A minibinder for a charged surface on a DUF4440 protein

A surface made largely of loops and charged side chains is an awkward thing to bind. Water already solvates it well, so a partner has to replace the hydrogen bonds it displaces while accommodating acids and bases that lie close together. That is the problem at this site on a DUF4440 domain-containing protein from Pseudomonadota.

The target sequence is: MHTKALLDELVALETKLHQPSTRGDRQRLAALLHDDFREIGRSGLTYDRDQVLDALPREASPDAIHGDAFQLSLLADGLALLTYRSVRTDAQGITGSHTLRSSLWQRDTLGWRMRFHQGTPCAPFA

The starting design, a 64-residue minibinder that meets the target with two helices and their flanking loops, is: EVTMKDFKTPLEYYSYMAKLYDAMFKKEAEKAKKAGDKEKEAEVREKYRAIREKFNEKREPYER

Folding the sequences together gives this model.
Amino acid sequence: MHTKALLDELVALETKLHQPSTRGDRQRLAALLHDDFREIGRSGLTYDRDQVLDALPREASPDAIHGDAFQLSLLADGLALLTYRSVRTDAQGITGSHTLRSSLWQRDTLGWRMRFHQGTPCAPFA
Amino acid sequence: EVTMKDFKTPLEYYSYMAKLYDAMFKKEAEKAKKAGDKEKEAEVREKYRAIREKFNEKREPYER
Repeated sequence: MHTKALLDELVALETKLHQPSTRGDRQRLAALLHDDFREIGRSGLTYDRDQVLDALPREASPDAIHGDAFQLSLLADGLALLTYRSVRTDAQGITGSHTLRSSLWQRDTLGWRMRFHQGTPCAPFA
Repeated sequence: EVTMKDFKTPLEYYSYMAKLYDAMFKKEAEKAKKAGDKEKEAEVREKYRAIREKFNEKREPYER
């Protein structure tokens, strides 16, 4: 089992979803989201794949998203849980929106796609 | 002038306004920097910091 290599791969995919070039592009988003993708946002609002593909390019913030403290749990063959924390940084360098995040990634013959994502607001990290 | 009513969701509005203010900040700060006016550059930075801080607070409840 090569859990370090899988961790690096899934972190790269997760980080790709944070990038403005991906978040602003419906087709790039669609390539990373499972057909049955669902999300619960920091707000408590829920979204399915079509809602994210329609809304996220219009709603994408210019702020940078930075994630760290990634942890991988391989739950089954082709099914992985990735947990981490994130912050948003604006053009002035001010951070906010501290979030604990969980992503479920599912592999098929075409690769890994995100099946589920949830963000939970939290206090600034120590 | 655009308002929140011009957008389908609050997040669209706040993201649009953040992009607009970031662009204005960059333009005004670069102008002050090229002129060598450090006092003006500091004033521009504080102005847009206050604007973005206010919008960041209002945006947070709607974030993903």

All structures and binding outcomes here are computed, and none has been measured. Each mutant is made from the best design so far, and the residues being changed are always the binder's.

The first mutant changes Arg49 to Tyr and Glu63 to Asn. Arg49, in helix 2, rests against target Ile94. Glu63, in the C-terminal tail, forms salt bridges with target Arg42 and Arg88 and a hydrogen bond with target Ser97. When you put these changes into the binder, predicted affinity falls sharply. No reliable binding geometry emerges, so there are no new contacts to read, but removing a negative charge beside the arginines is a plausible cost.

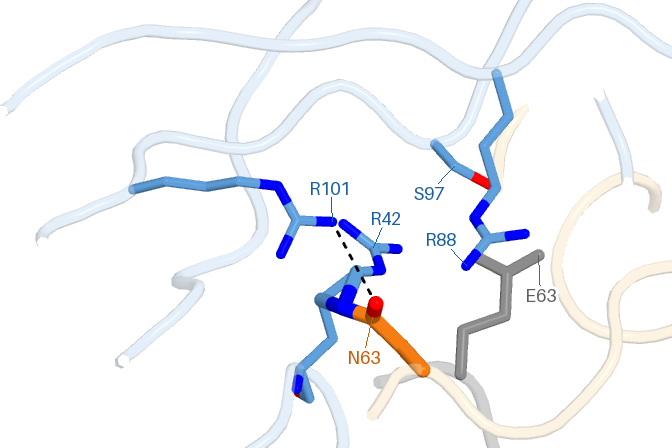
Glu63 to Asn, with the old side chain gray, the new one orange, and target Arg42, Arg88, Ser97 and Arg101 blue. Here and below, any dashes link polar atoms that lie close in one sampled model; the text counts only contacts that most of the models share.

Changing Arg49 to Phe and Glu63 to Arg involves the same contacts, with target Ile94 and with the target arginines and serine. Carrying this pair, the binder is probably far weaker than the starting design, and its computed placement is uncertain. Arg63 would bring positive charge up to positive charge, although Phe49 may share the blame.

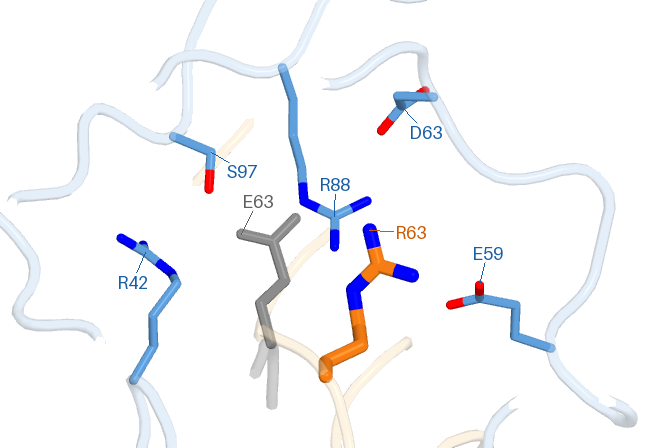
Glu63 to Arg, with target Arg42, Arg88 and Ser97.

In helix 1, the next mutant changes Leu11 to Ala and Ser15 to Ala. The leucine lies against target Glu59, and the serine hydrogen-bonds to that residue's backbone. This mutant's predicted affinity sinks below that of the starting design, with no well-defined complex. Alanine offers less surface than leucine and lacks serine's hydroxyl, so either change could loosen the hold.

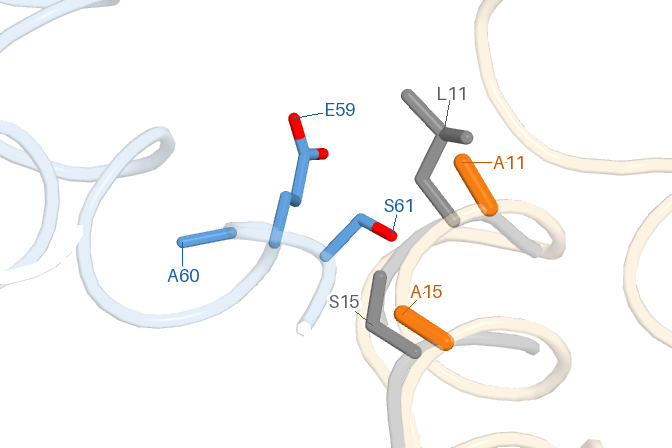
Leu11 to Ala and Ser15 to Ala, with target Glu59, Ala60 and Ser61.

Now take Glu53 to Lys and Arg64 to Glu. Glu53, in helix 2, has no steady target contact. The terminal Arg64 forms salt bridges with target Glu39 and Glu59, leans on target Tyr47 and shares a backbone hydrogen bond with target Arg42. With both reversals in place, the binder is predicted to bind better, and this becomes the best design so far.

Glu64 now hydrogen-bonds to the backbone of target Arg42 and Ser43 and to the side chains of target Ser43 and Tyr47, while still touching the tyrosine. Lys53 only grazes target Ile94. Elsewhere, binder Arg49 gains a hydrogen bond to the backbone of target Gln92, the backbone of binder Glu63 gains one to target Arg42, and binder Asp22 loses touch with target Ala91. A carboxylate probably suits this cluster of donors better than arginine does, though the effect of Lys53 cannot be separated out.

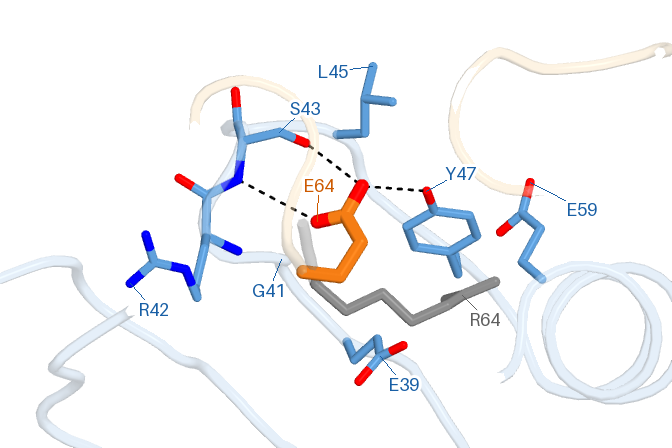
Arg64 to Glu, with target Glu39, Arg42, Ser43, Tyr47 and Glu59.

On that background come Ser15 to Lys and Arg52 to Lys. Ser15 hydrogen-bonds to the backbone of target Glu59 and Ala60. Arg52, in helix 2, pairs with target Asp63 and lies against target Asp90 and Gln92. The computed verdict is a badly impaired binder with no settled position. Lysine may be too long at 15, and at 52 it keeps the charge but loses arginine's flat array of hydrogen-bond donors.

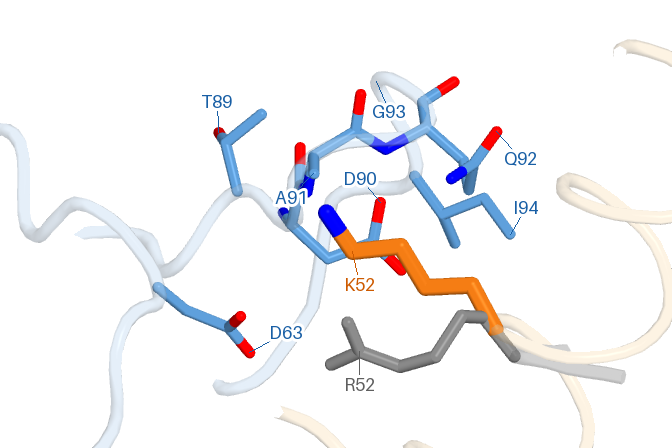
Arg52 to Lys, with target Asp63, Asp90 and Gln92.

Another mutant changes Arg52 to Asn and Glu63 to Pro. Arg52 bridges to target Asp63, while Glu63 bridges to target Arg88 and bonds through its backbone to target Arg42. When you make these changes, modelled affinity drops steeply and the docking becomes uncertain. Neither replacement can form a salt bridge, and proline may also distort the tail.

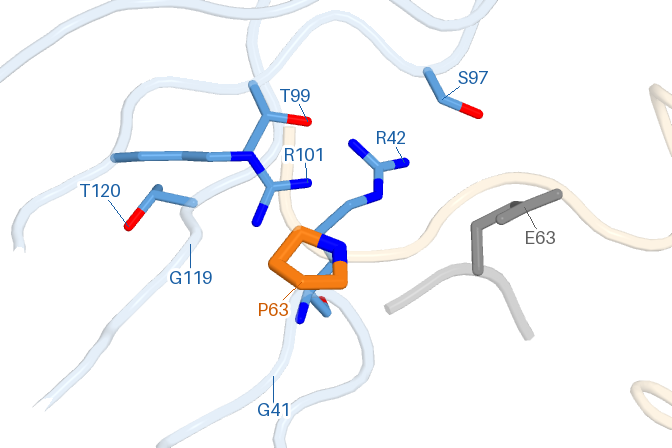
Glu63 to Pro, with target Arg42, Ser97 and Arg101.

Next are Thr9 to His and Asp22 to His. Thr9, in the loop before helix 1, hydrogen-bonds to target Glu59, and Asp22, within the helix, sits near the like charge of target Asp63. Carrying both histidines, the binder is expected to be much weaker than the best design so far, and it cannot be placed reliably. Any relief of repulsion seems outweighed, perhaps by the bulk of the rings or the loss of threonine's hydroxyl.

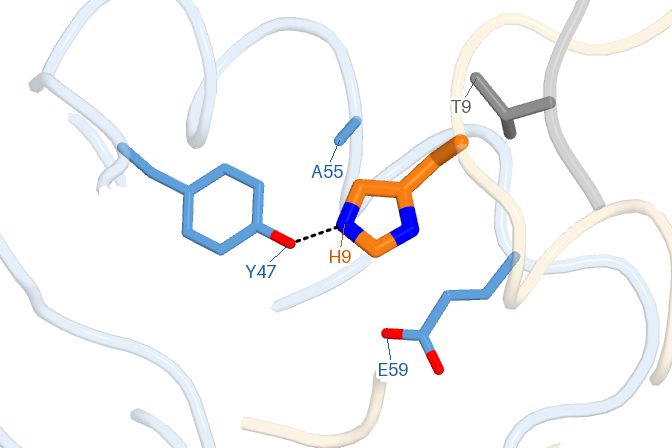
Thr9 to His, with target Tyr47, Ala55 and Glu59.

Consider Phe25 to Tyr with Glu60 to Asp. Phe25, in helix 1, touches target Gln92, while Glu60, in helix 2, pairs with target Arg42 and hydrogen-bonds to target Ser97. This mutant's computed affinity sinks far below that of the best design so far, leaving no trustworthy contacts. Aspartate may fall short of glutamate's partners, or the added tyrosine hydroxyl may fit poorly.

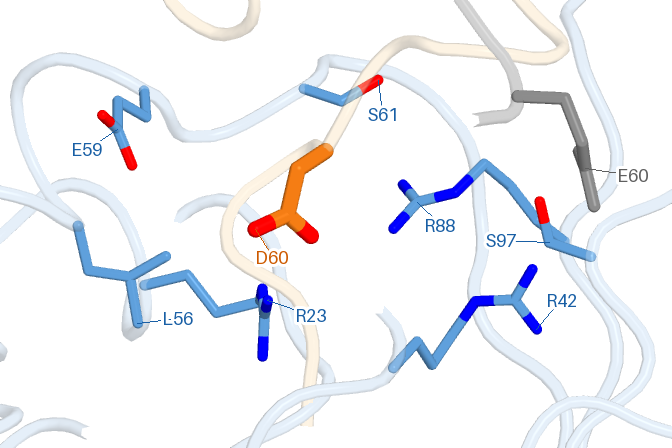
Glu60 to Asp, with target Arg42, Arg88 and Ser97.

Asp22 to Trp and Arg52 to Met both concern target Asp63, which has Asp22 as a like-charged neighbour and Arg52 as a salt-bridge partner. With these in place, the binder is predicted to bind far worse, without a clear orientation. Hydrophobic side chains here could shield the target's carboxylate from water while offering it no partner.

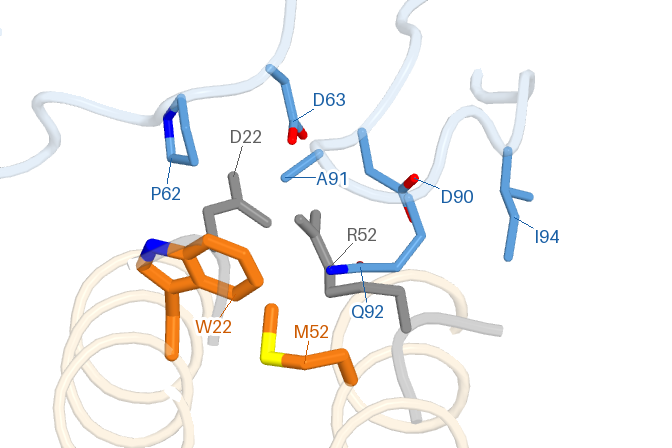
Asp22 to Trp and Arg52 to Met, with target Pro62, Asp63, Asp90 and Gln92.

In the tail, a mutant changes Glu63 to Lys and Glu64 to Leu. Glu63 pairs with target Arg88, and Glu64 hydrogen-bonds to target Arg42, Ser43 and Tyr47. The predicted verdict is a severely impaired binder, with no dependable complex. Lysine would likely repel the arginines, and leucine's side chain cannot accept hydrogen bonds.

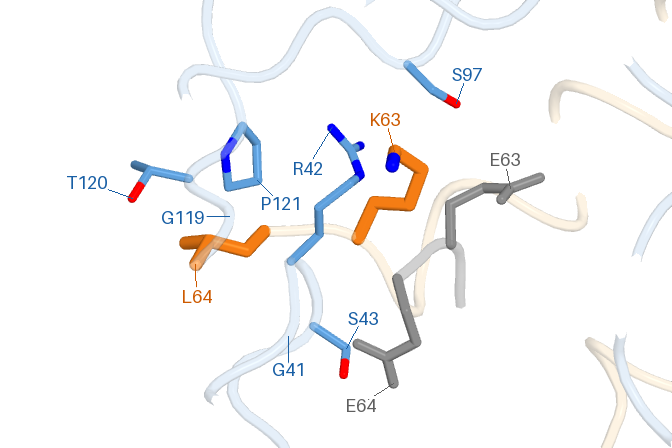
Glu63 to Lys and Glu64 to Leu, with target Gly41, Arg42, Ser43 and Ser97.

Then come Glu12 to Leu and Glu64 to Gln. Glu12, in helix 1, forms a salt bridge with target Arg58, and Glu64 sits among the donors around target Ser43. When you introduce both, expected affinity falls a long way and the binding geometry is unresolved. Leucine gives up the ion pair, and neutral glutamine may be a poorer acceptor than glutamate despite its similar shape.

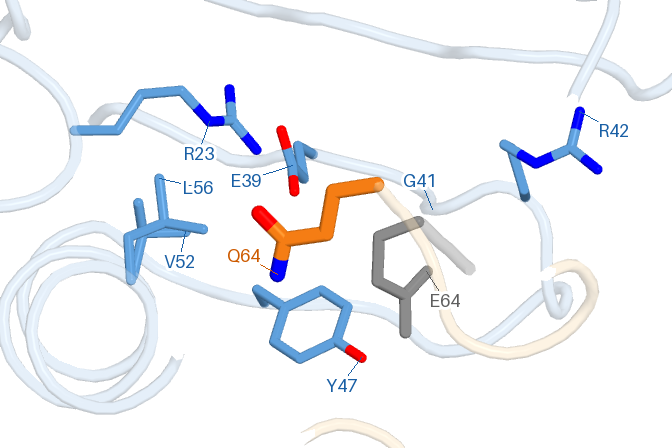
Glu64 to Gln, with target Gly41, Arg42 and Tyr47.

The next pair is Lys8 to Arg and Glu63 to Arg. Lys8, in the N-terminal loop, lies near the like charge of target Arg58, while Glu63 pairs with target Arg88. Carrying these arginines, the binder is predicted to be far weaker than the best design so far, with no secure placement. Both mutants containing Arg63 fare badly, which suggests repulsion there without isolating it.

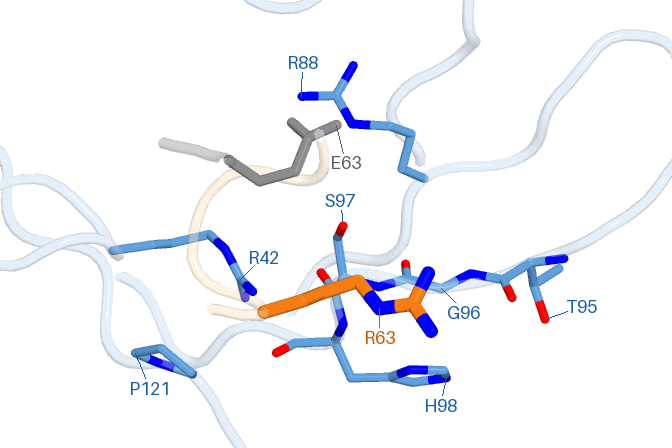
Glu63 to Arg, with target Arg42, Arg88 and Ser97.

Within helix 2, a mutant changes Arg45 to Leu and Glu60 to Lys. Arg45 just brushes target Gln92, and Glu60 engages target Arg42 and Ser97. This mutant's modelled affinity drops far below that of the best design so far. Its contacts are uncertain, but turning the salt bridge at 60 into a repulsion seems the likelier cause.

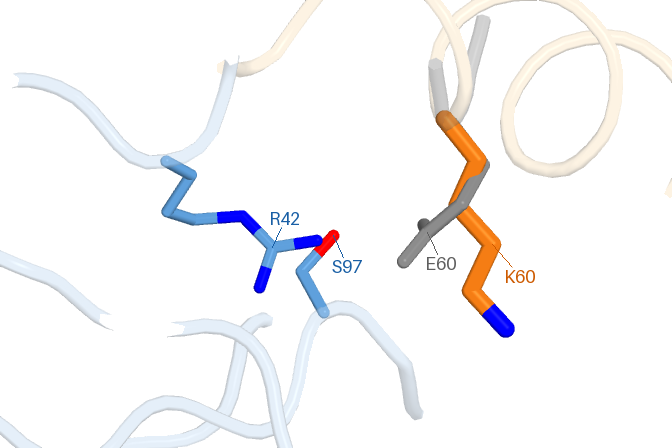
Glu60 to Lys, with target Arg42 and Ser97.

Lys19 to His comes with Arg52 to Ile. Lys19, in helix 1, rests on target Pro62, next in sequence to the target Asp63 that Arg52 pairs with. With both in place, the binder is expected to bind much worse, and no convincing arrangement appears. Isoleucine lacks arginine's reach and charge, and histidine may cover the proline less well than lysine's flexible chain.

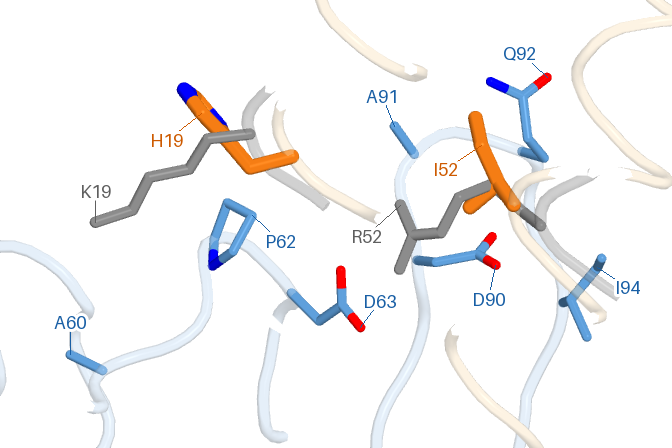
Lys19 to His and Arg52 to Ile, with target Pro62, Asp63 and Asp90.

Now take Arg52 to Tyr and Arg59 to Lys. Both helix 2 arginines bridge to target Asp63, and Arg59 also hydrogen-bonds to target Ser61 and lies near target Arg88. The computed verdict is a greatly impaired binder whose position is ill defined. Weaker pairing with the aspartate is a reasonable inference, since tyrosine is neutral and lysine is shorter than arginine.

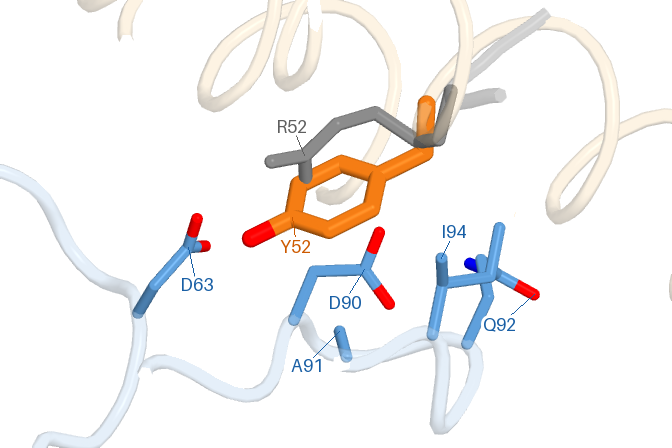
Arg52 to Tyr, with target Asp63, Asp90 and Gln92.

Another mutant changes Glu12 to Gly and Glu64 to Arg. Glu12 pairs with target Arg58, and Glu64 bonds to target Arg42, Ser43 and Tyr47. When you put these in, predicted affinity falls heavily, with no reliable complex. Restoring Arg64 may undo the earlier gain, but the starting design docks with that residue, so glycine probably contributes by removing a salt bridge and destabilizing helix 1.

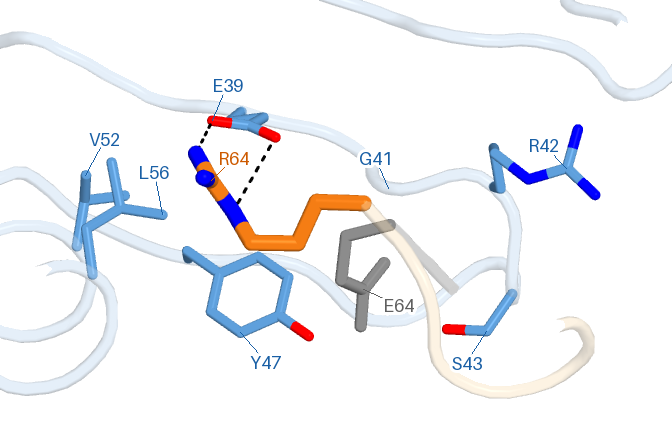
Glu64 to Arg, with target Glu39, Arg42, Ser43 and Tyr47.

Along helix 1, Leu11 to Met and Phe25 to Asp replace side chains that lie against target Glu59 and Gln92, respectively. Carrying them, the binder is modelled as much weaker than the best design so far, and its docking is doubtful. Aspartate removes a broad nonpolar face and is a poor helix former, which may matter more than the swap to methionine.

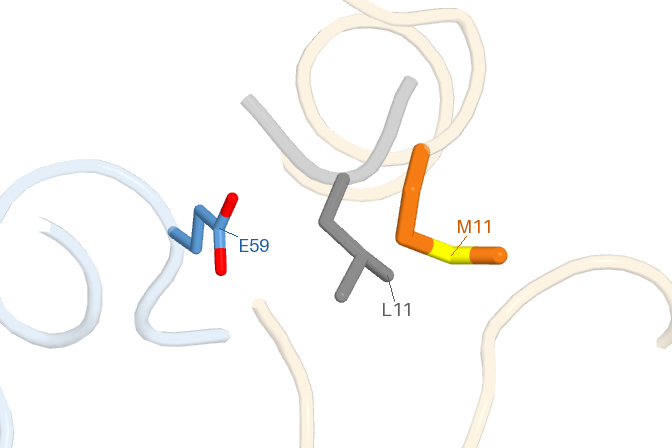
Leu11 to Met, with target Glu59.

Next come Tyr21 to Leu in helix 1 and Phe55 to Trp in helix 2. Neither old residue makes steady contact with the target. This mutant's predicted affinity rises far above that of the best design so far, and both changes are carried forward.

The new side chains have no steady target contact either. Binder Arg45 gains a hydrogen bond to target Gln92, but binder Ser15 loses its packing against target Glu59 and its bond to the backbone of target Ala60, and binder Arg59 loses its bond to target Ser61. These shifts do not explain so large a gain. Better packing between the helices might steady the binding face, but that is conjecture, and neither change can be credited alone.

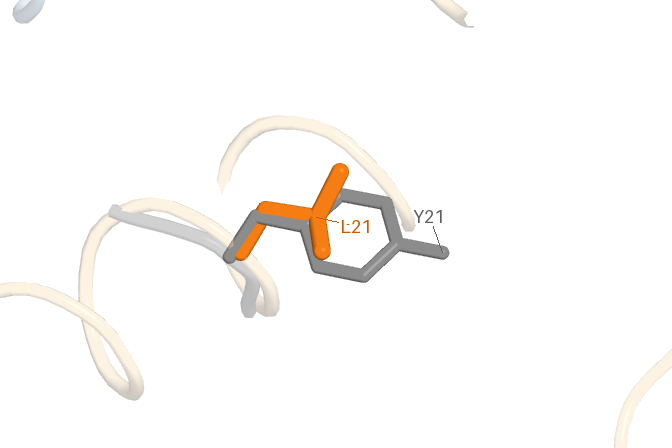
Tyr21 to Leu, with no target residue near enough to be drawn.

From that design, a mutant changes Ala18 to Glu and Glu63 to Asp. Ala18, in helix 1, sits against target Pro62, and Glu63 has its salt bridge to target Arg88 and its backbone bond to target Arg42. With these in place, the binder is predicted to bind far worse and has no definite placement. Glutamate may be too large and polar beside the proline, and aspartate may be too short to reach the arginine.

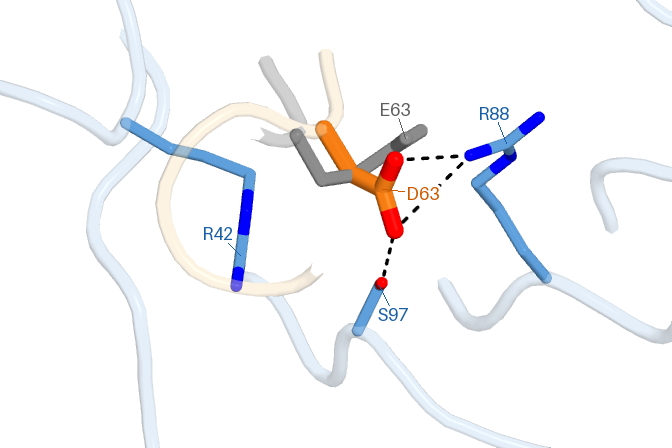
Glu63 to Asp, with target Arg42, Arg88 and Ser97.

The best design overall carries Tyr21 to Leu, Glu53 to Lys, Phe55 to Trp and Arg64 to Glu. It is predicted to bind far better than the start, and its interface is modelled with confidence.

Its sequence is: EVTMKDFKTPLEYYSYMAKLLDAMFKKEAEKAKKAGDKEKEAEVREKYRAIRKKWNEKREPYEE

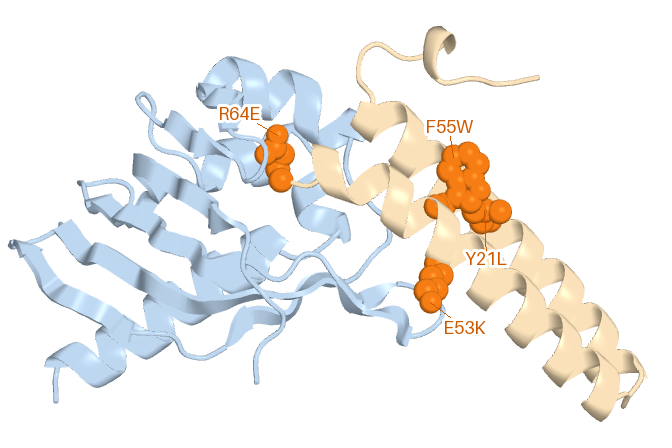
The final complex, with the target pale blue, the binder pale orange and the side chains that differ from the start shown as orange spheres.

For this target, the predictions favor glutamates at the binder's C-terminal end. Glu60 pairs with target Arg42 and Arg88, Glu63 pairs with target Arg88, and Glu64 takes hydrogen bonds from the backbone of target Arg42 and Ser43 and the hydroxyls of target Ser43 and Tyr47. Earlier in helix 2 they favor arginine, especially Arg52 against target Asp63 and Asp90, supported by hydrogen bonds from binder Arg45 and Arg49 to target Gln92 and from binder Asn56 to target Asp90.

In and around helix 1, they favor small hydroxyl side chains at 9 and 15 and leucine at 11 for target Glu59, glutamate at 12 for target Arg58, alanine at 18 and lysine at 19 over target Pro62, and phenylalanine at 25 against target Gln92. Away from direct contact, they favor Leu21 together with Trp55.

Because every change was made in a pair, these assignments remain inferences. With that caution, the predictions argue against neutralizing, reversing or shortening the interface glutamates, replacing Arg52 even with lysine, and putting glycine or proline at contact positions. They favor side chains that match this polar surface in reach and hydrogen-bond geometry as well as in charge.